The target is the ferredoxin subunit of nitrite reductase and ring-hydroxylating dioxygenase from Solitalea, possibly a single domain of it.

Target sequence: MAVKWYKLEGINWIEQDNRNYSLAFQKIGSAKICLLKRGDAIDAFQNKCPHAGGSLSEGWVENDSIVCPVHRHKFDIKNGRETTEQGNCIRIYPVKIIDADLFIGLPVSYLNPINWFK

Starting antibody Fv, with each chain numbered sequentially (H: marks heavy-chain residues, L: light-chain residues, and target residues have no prefix): VH: EVQLVESGGDLVKPGGSLKLSCAASGFSFEYYEMSWVRQTPDKRLEWVATISSSGSSTYYPDTVKGRFTISRDNAKNTLYLQMSSLKSEDTAMYYCTRPPTYSVSLEGDMAYWGQGTSVTVSS VL: NIMMTQSPSSLAVSAGEKVTMNCKSSQSLASPWLVAENLAWYQQKPGQSPKLLIYWVDMRASGVPDRFTGSGSGTDFTLTISSVQTEDLAVYYCHQSNPGSPPTFGGGTKLEIK

In silico complex, binder last:
């Protein structure tokens, strides 16, 4: 799958109850993205919980998982697999630093304007 | 700026035990998975163990499972490898690594290796 | 487990020549949950630790000259050095660390300069 890199700007990081991490929401084209910052580490993944459609950016982190606030389904932050049930996954997006700016890699199909209006 | 410094390598007899340490600095250690990788005398690289950022998950190849234990102390920024029932085929240079993932450090590099610590298992 | 097979095991070239080395995985590294294969190339010069050269198939690590190019997808991956320099004498390893699979290394390709 071809990937295009997008600069992330204006990230509204929300600190999580003194747990030493922050969550943010970003929308780029059709992609709705949850960002997680823990110290100097940044992870990016799909924002929509596949189980009930909850927003993962409104959840919390337990150990190595993001927890959906709706039914507490847990997804491994690094591989996207659900740790509470088999069969559900969230998409994981690569991020990188170029000249002190943060970029996210998205599938080229997310960039087609036709897909934004559905 | 990122540093991984291994220690604890030694000469041991078959059946012996040894504990390796890796001091990490220059990054938020507690939010990265860490691994041990060894290089045998024939220069092959072999993955030995991986531990998740919290320490709640550990993974091993069959060649060391049940004999080696990876652990971490996030308060001390230290990674460990407890080795027991050592065999001659465990002779290698042992590297502490922060392997490449989809996470990024704000410093920009995707992976780091220490200088290694030498383990020799010999009669 | 995903086996990584490198070829050739060794080669010798003159400075300025183009070099191509191959890495083949026993299973596809592509995944619908991952937008990029987590395949890396490491360079190990004599007496040194491995150093990251290429990550995510084709991304150069910091400070890596643009004569080094990674390419490939699925099961077949290539490292190319467009004009070999004398300082490129090393063993080159491919490495997969796709989530959900044990990480594995190729057997290495030793590059010598005539």
């Amino acid at each position: 799958m071809a990937v295009k890199w997008y600069k992330l700007e204006g990230i509204n990081w929300i600190e999580q109850d003194n747990r030493n991490y922050s969550l943010a929401f970003q929308k780029i084209g059709s992609a709705k993205i949850c960002l997680l910052k823990r110290g100097d580490a940044i992870d990016a993944f799909q924002n929509k919980c596949p189980h009930a459609g909850g927003s993962l950016s409104e959840g919390w982190v337990e150990n190595d998982s993001i927890v959906c606030p709706v039914h507490r389904h847990k997804f491994d932050i690094k591989n996207g697999r659900e740790t509470t049930e088999q069969g559900n996954c969230i998409r994981i997006y690569p991020v990188k630093i170029i000249d002190a700016d943060l970029f996210i890699g998205l599938p080229v199909s997310y960039l087609n304007p036709i897909n934004w209006f559905k | 700026e990122v540093q991984l410094v291994e220690s604890g390598g030694d000469l041991v007899k078959p059946g012996g035990s040894l504990k390796l340490s890796c001091a990490a600095s220059g990054f938020s250690f507690e939010y990265y998975e860490m691994s041990w990788v060894r290089q045998t005398p024939d220069k092959r690289l072999e993955w030995v163990a991986t531990i998740s950022s919290s320490g709640s998950s550990t993974y091993y190849p069959d060649t060391v499972k049940g004999r080696f234990t990876i652990s971490r102390d996030n308060a001390k920024n230290t990674l460990y490898l407890q080795m027991s029932s050592l065999k001659s085929e465990d002779t290698a240079m042992y590297y502490c690594t922060r392997p490449p993932t989809y996470s990024v450090s704000l410093e920009g590099d995707m992976a780091y290796w220490g200088q290694g610590t030498s383990v020799t298992v010999s009669s | 487990n995903i086996m990584m097979t490198q070829s050739p095991s060794s080669l010798a070239v003159s400075a300025g020549e183009k070099v191509t080395m191959n890495c083949k995985s026993s299973q596809s590294l592509a995944s619908p949950w991952l937008v990029a294969e987590n395949l890396a190339w490491y360079q190990q010069k004599p007496g040194q630790s491995p150093k990251l050269l290429i990550y995510w198939v084709d991304m150069r690590a910091s400070g890596v000259p643009d004569r080094f190019t990674g390419s490939g997808s699925g099961t077949d991956f290539t490292l190319t050095i467009s004009s070999v320099q004398t300082e490129d004498l090393a063993v080159y390893y491919c490495h997969q660390s796709n989530p959900g699979s044990p990480p594995t290394f190729g057997g290495g390709t030793k590059l010598e300069i005539k």

All structures and binding outcomes here are computed predictions, not measurements.

Problem: What happens with aspartate in place of H:Tyr31 in CDR-H1 and tryptophan in place of L:Pro99 in CDR-L3?

Solution: Predicted binding is much weaker, and the starting design stays. H:Tyr31 lies against Arg38 and Gly39, and L:Pro99 against Asn79. The mutant cannot be placed reliably on the target, so its contacts are unknown and neither edit can be singled out.

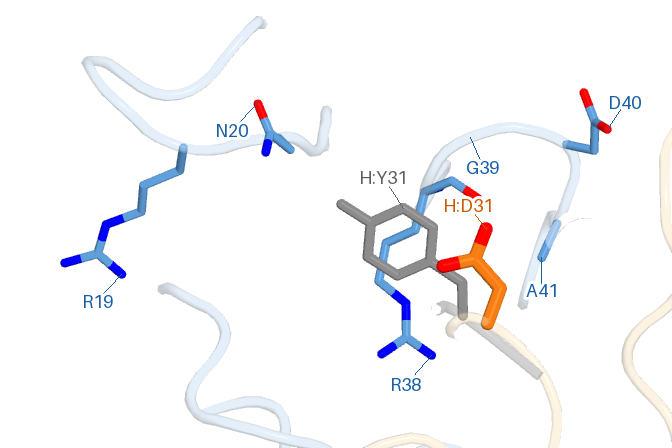
Aspartate in place of H:Tyr31 near Arg38, Gly39 and Asp40, with the old side chain gray, the new one orange and target residues blue. Each close-up shows one of several predicted models, with close polar atoms joined by dashes; only those that persist from model to model count as bonds in the text.

Problem: How does arginine in place of H:Tyr32, in CDR-H1, affect the design?

Solution: Predicted binding is essentially unchanged, and the edit is not kept. Tyrosine hydrogen-bonds to Asp40 and rests on Ala41. Arginine might be expected to pair with the aspartate, but it loses these contacts and sits near the like charge of Lys78. The contacts do not explain why this costs so little.

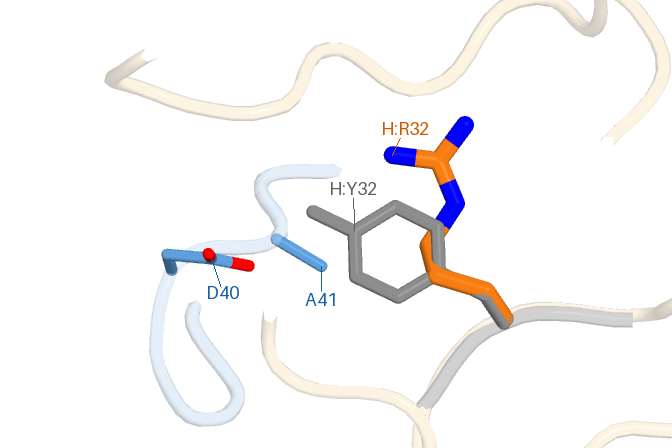
Arginine in place of H:Tyr32, beside Asp40 and Ala41.

Problem: What does methionine in place of H:Tyr102 do in CDR-H3?

Solution: The mutant is predicted to bind about as well as the starting design, which is retained. Methionine covers Ile92 and Pro94 as tyrosine does, and its backbone forms a hydrogen bond with that of Val95. This nonpolar patch seems to accept a flexible hydrophobic side chain as readily as a ring.

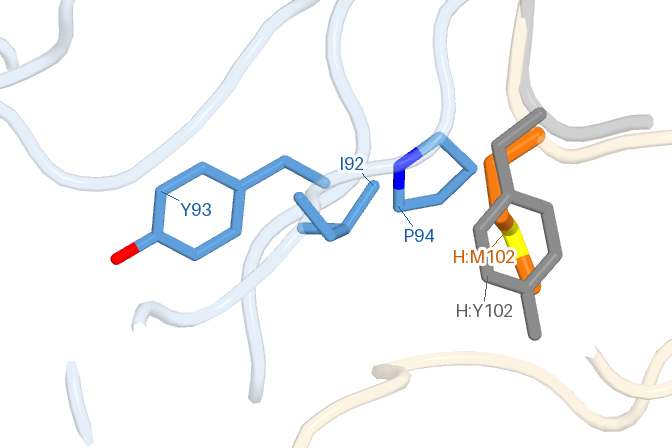
Methionine in place of H:Tyr102, with Ile92, Tyr93 and Pro94.

Problem: What follows from histidine in place of H:Tyr32 together with glutamate in place of L:Met59 in CDR-L2?

Solution: The modelled interface improves, and both edits are carried forward. Histidine preserves the hydrogen bond to Asp40 and the contact with Ala41. Where methionine only leans on Lys96, glutamate forms a salt bridge with it and a hydrogen bond to Trp5. Elsewhere, H:Ser105 bonds to Asp40 and L:Val35 reaches Arg91. The charge pairing is a plausible source of the gain, but neither edit is tested alone.

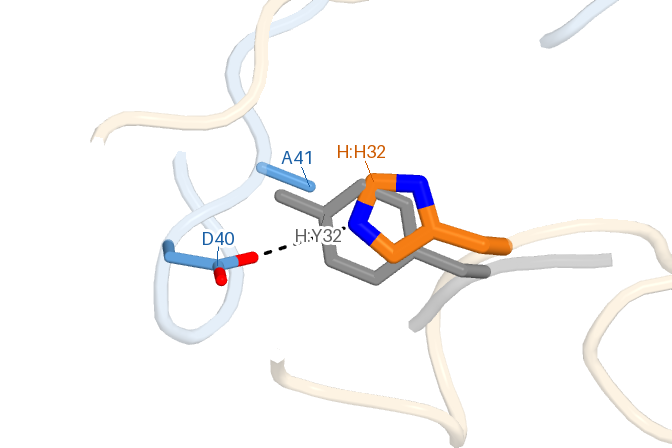
Histidine in place of H:Tyr32, next to Asp40 and Ala41.

Problem: Does isoleucine in place of L:Leu34, in CDR-L1, make a difference?

Solution: This edit is predicted to strengthen binding, and the mutant becomes the best design so far. Leucine only grazes Ile92, and isoleucine only grazes Met1. Meanwhile H:Tyr102 loses touch with Tyr93, H:Ser105 with Asp40, and L:Val35 with Val3. The contacts do not account for the gain, though branching near the backbone could influence the loop's shape.

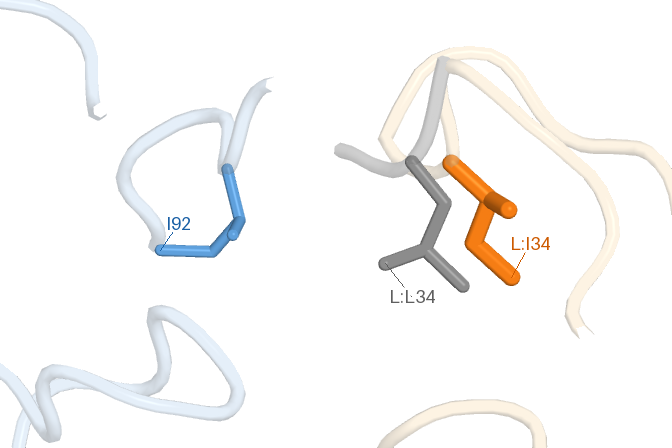
Isoleucine in place of L:Leu34, near Ile92.

Problem: How does the design respond to phenylalanine in place of H:Tyr102?

Solution: The modelled interface holds steady, and tyrosine stays. Both rings lie on Ile92 and Pro94, with the same backbone hydrogen bond to Val95. New contacts from L:Ile34 to Asn79 and L:Ala36 to Pro94 bring no clear benefit. As with methionine, the hydroxyl appears dispensable provided the patch is covered.

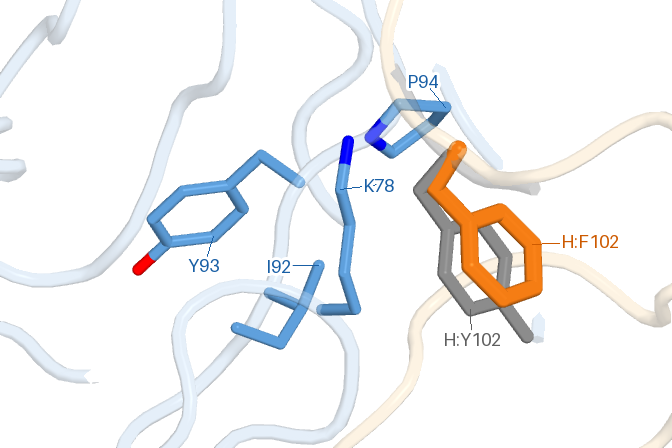
Phenylalanine in place of H:Tyr102, with Lys78, Ile92, Tyr93 and Pro94.

Problem: What is the effect of proline in place of H:Ser103 in CDR-H3, combined with arginine in place of L:Glu59?

Solution: The modelled interface deteriorates sharply, and both edits are dropped. In the best design so far, H:Ser103 hydrogen-bonds to Asp43 and Lys78, while L:Glu59 pairs with Lys96. No dependable binding arrangement emerges for the mutant. Proline lacks the hydroxyl and constrains the backbone, and arginine would bring positive charge toward a lysine, so either could be responsible.

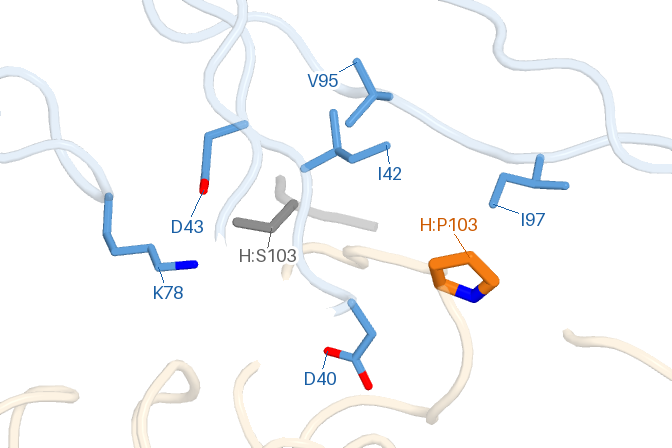
Proline in place of H:Ser103, overlaid on the earlier design's pose near Asp43 and Lys78.

Problem: How does a mutant fare with threonine in place of H:Tyr31 and asparagine in place of L:Ser31 in CDR-L1?

Solution: It is predicted to bind worse than the best design so far and is set aside. Threonine still meets Arg38 but, unlike tyrosine, misses Gly39. Asparagine gives up serine's faint contact with Met1 and finds no lasting partner. H:Ser105 and H:Glu107 gain contacts with Asp40 without rescuing the result. Losing the broad ring may matter, though the edits are not separated.

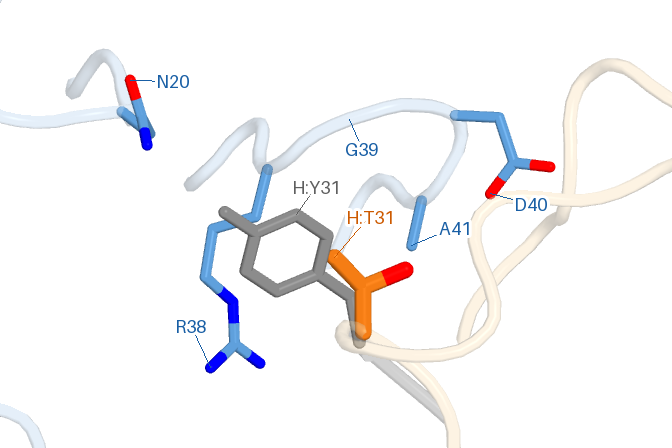
Threonine in place of H:Tyr31, near Arg38, Gly39 and Asp40.

Problem: What about glutamine in place of L:Ile34?

Solution: Predicted binding is weaker, so isoleucine remains. Glutamine brushes Asn79 and Ile92 as well as Met1, without engaging any of them firmly. The contacts with Tyr93, Asp40 and Val3 that vanished when isoleucine arrived all return, so they evidently do not decide the outcome. A polar amide may be a poor fit beside Ile92.

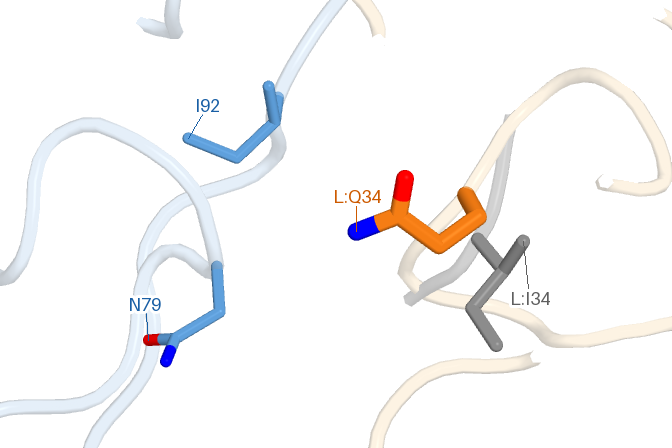
Glutamine in place of L:Ile34, with Asn79 and Ile92.

Problem: What comes of glutamate in place of H:Tyr31 and serine in place of H:Leu106 in CDR-H3?

Solution: Together they are predicted to weaken binding greatly, and neither is kept. Glutamate touches Arg38 without forming a salt bridge and loses Gly39. Leucine nestles against Asp40 and Ile97 and bonds backbone to backbone with Asp40, whereas serine only skims both residues. H:Ser28 and H:His32 also lose their hydrogen bonds to Asp40, although H:Ser52 moves against Asp64. The pair seems to loosen the whole hold on the Asp40 loop.

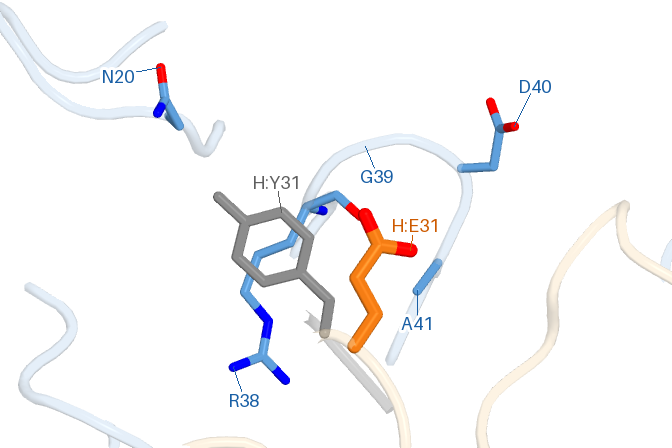
Glutamate in place of H:Tyr31, beside Arg38, Gly39 and Asp40.

Problem: How does lysine in place of L:Ile34 compare with the best design so far?

Solution: The mutant is predicted to bind worse and is not adopted. Isoleucine hardly meets the target, while lysine lies along Asn79 and Ile92 and hydrogen-bonds to the Asn79 backbone. H:Tyr31 gains a backbone bond to Lys78, and H:Ser105 and H:Glu107 engage Asp40. These added contacts do not explain a decline. One possibility is that confining a charge with no acidic partner costs more than they return.

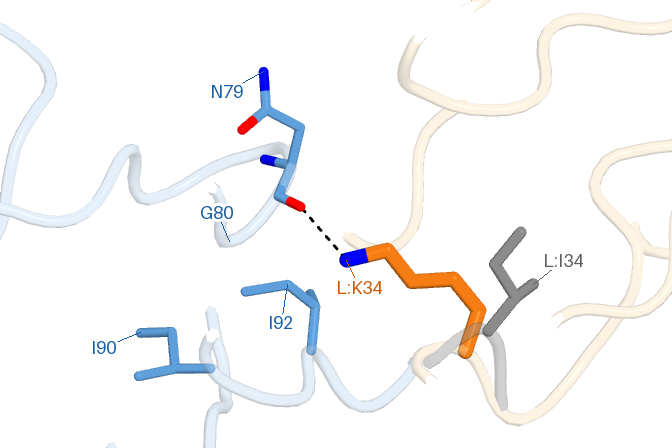
Lysine in place of L:Ile34, with Asn79, Gly80, Ile90 and Ile92.

Problem: What results from tyrosine in place of H:Ser28 in CDR-H1 and arginine in place of H:Ser105 in CDR-H3?

Solution: Predicted binding is far weaker, and both serines stay. H:Ser28 hydrogen-bonds with Asp40 in a way that involves the backbone of each. Tyrosine loses this bonding and simply rests on Gly39 and Asp40. Arginine, like the serine before it, only grazes Asp40 and Ile97, now brushing Ala41 too, and makes no salt bridge. L:Val35 regains Val3. Bulk around Asp40 may prevent a close polar fit, though either edit could be at fault.

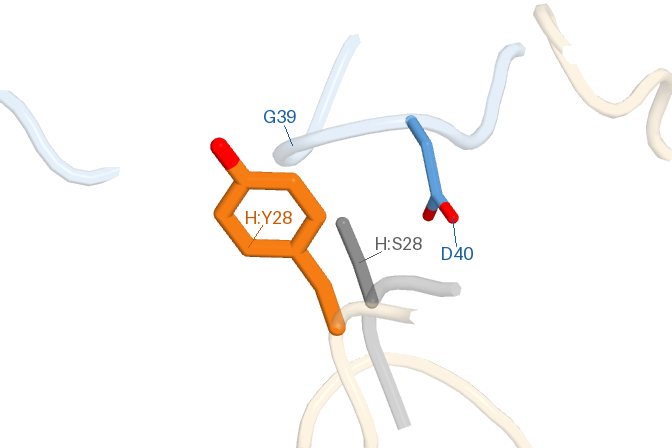
Tyrosine in place of H:Ser28, next to Gly39 and Asp40.

Problem: How does CDR-H1 respond to phenylalanine in place of H:Ser28 and aspartate in place of H:Tyr31?

Solution: The modelled interface deteriorates markedly, and the mutant is discarded. Phenylalanine also trades serine's hydrogen bonds for contact with Gly39 and Asp40. Aspartate keeps Arg38, loses Gly39 and sits near the like charge of Asp40. H:Ser105 gains a bond to Asp40, but H:Ser53 loses its backbone bond to Asp64. Lost hydrogen bonds and charge repulsion could both contribute.

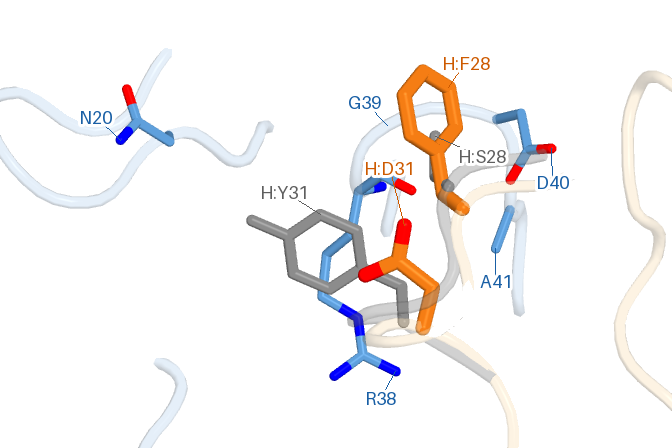
Aspartate in place of H:Tyr31 and phenylalanine in place of H:Ser28, with Arg38, Gly39 and Asp40.

Problem: What happens with aspartate in place of H:Val104 in CDR-H3 and aspartate in place of the framework residue L:Tyr55?

Solution: This mutant is predicted to bind much worse and is not carried forward. Valine sits against the strand residues Val95, Lys96 and Ile97, its backbone bonded to that of Ile42. Aspartate retains only a slight touch on Val95, and H:Leu106 loses its backbone bond to Asp40. L:Asp55 loses tyrosine's marginal contact with Lys96. Despite new contacts from H:Glu33 to Lys78 and H:Tyr102 to Tyr93, CDR-H3 appears partly unseated.

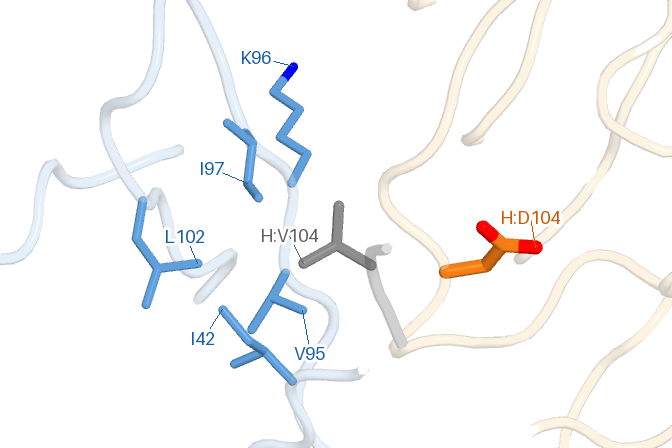
Aspartate in place of H:Val104, among Ile42, Val95, Lys96, Ile97 and Leu102.

Problem: And if aspartate in place of H:Val104 is paired with phenylalanine in place of H:Tyr102?

Solution: The pair is predicted to weaken binding, leaving the best design so far unchanged. Phenylalanine reproduces tyrosine's contacts. Aspartate keeps the backbone bond with Ile42, touches Lys96 and bonds to the Ile97 backbone, but no longer packs against Val95 or Ile97. Since phenylalanine alone is neutral in this same design, aspartate is the likely cause, probably because the largely hydrophobic site suits a charge poorly.

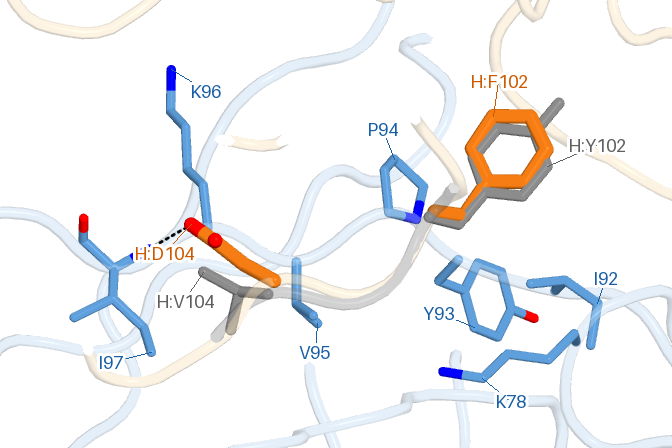
Aspartate in place of H:Val104 and phenylalanine in place of H:Tyr102, along Ile92 to Ile97.

Problem: What does alanine in place of H:Ser56 do in CDR-H2?

Solution: Predicted binding stays about level, and the edit is not kept. Serine's hydrogen bond to Asp64 gives way to a glancing contact, while L:Val35 picks up Leu106 on the target. The bond seems expendable, perhaps because H:Ser52, H:Ser53 and H:Ser54 also hold Asp64.

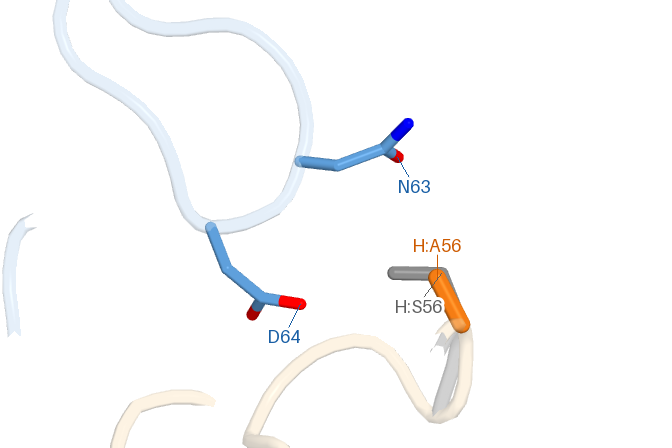
Alanine in place of H:Ser56, near Asn63 and Asp64.

Problem: What is the result of valine in place of H:Ser56 with tyrosine in place of L:Ile34?

Solution: Predicted binding is stronger, and both edits are kept. Valine exchanges the Asp64 hydrogen bond for packing against Asn63. Tyrosine replaces isoleucine's faint touch on Met1 by lying on Asn79 and Ile92 and bonding to the Asn79 backbone. Nearby, L:Trp33 gains Ile90, and L:Val35 gains Val3 and Leu106. Lysine makes the same contacts at position 34 yet fares worse, so any benefit from tyrosine may depend on its uncharged ring. The credit cannot be divided between the edits.

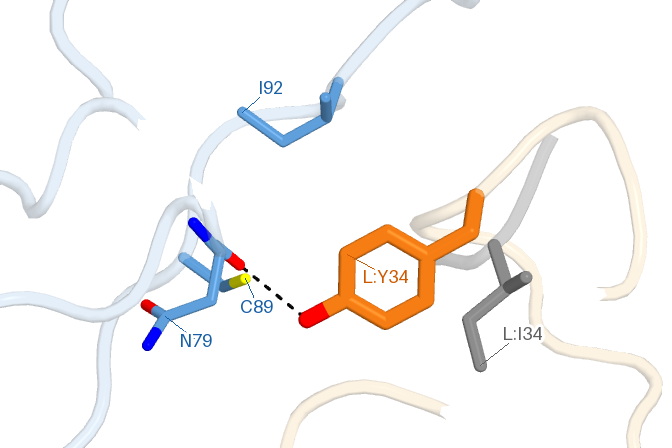
Tyrosine in place of L:Ile34, with Asn79, Cys89 and Ile92.

This mutant is the best design overall. It differs from the start at H:His32, H:Val56, L:Tyr34 and L:Glu59, and is predicted to bind far better, with a confidently modelled interface.

Final sequence: VH: EVQLVESGGDLVKPGGSLKLSCAASGFSFEYHEMSWVRQTPDKRLEWVATISSSGVSTYYPDTVKGRFTISRDNAKNTLYLQMSSLKSEDTAMYYCTRPPTYSVSLEGDMAYWGQGTSVTVSS VL: NIMMTQSPSSLAVSAGEKVTMNCKSSQSLASPWYVAENLAWYQQKPGQSPKLLIYWVDERASGVPDRFTGSGSGTDFTLTISSVQTEDLAVYYCHQSNPGSPPTFGGGTKLEIK

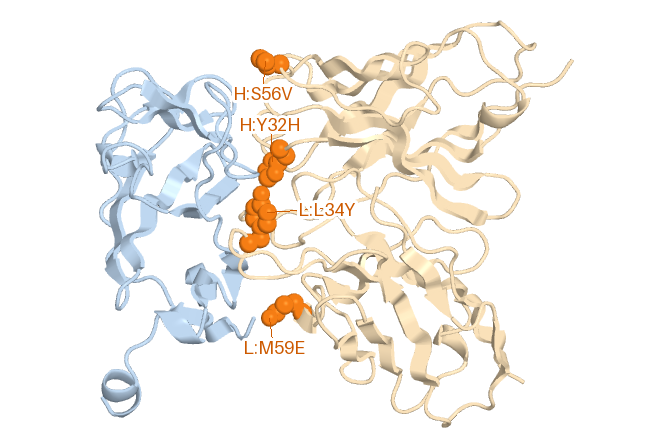
The final complex, with the target pale blue, the binder pale orange and side chains that differ from the start as orange spheres.

The predictions favor a CDR-H3 that pairs its backbone with Asp40, Ile42 and Val95. Its side chains are best kept hydrophobic at H:Val104 and H:Leu106, against Ile97 and its neighbors, and small and polar at H:Ser103, between Asp43 and Lys78. At heavy-chain position 102, tyrosine, phenylalanine and methionine all serve to cover Ile92 and Pro94.

Around the Asp40 loop, the favored designs keep a small hydrogen-bonding H:Ser28 and a broad H:Tyr31, while heavy-chain position 32 is more tolerant. Asp64 is held by the CDR-H2 serines, leaving H:Val56 free to meet Asn63. On the light chain, the predictions favor an acidic L:Glu59 facing Lys96 and a hydrophobic or aromatic residue at position 34. L:Trp33, L:Val35 and L:Trp56, never varied here, cover much of the stretch from Cys89 to Val95.

The clearest things to avoid are aspartate at heavy-chain position 104 and glutamine or lysine at light-chain position 34. Rings at heavy-chain position 28, acidic or small residues at 31, proline at 103, serine at 106 and arginine at light-chain position 59 also look unfavorable, though each is seen only alongside another edit.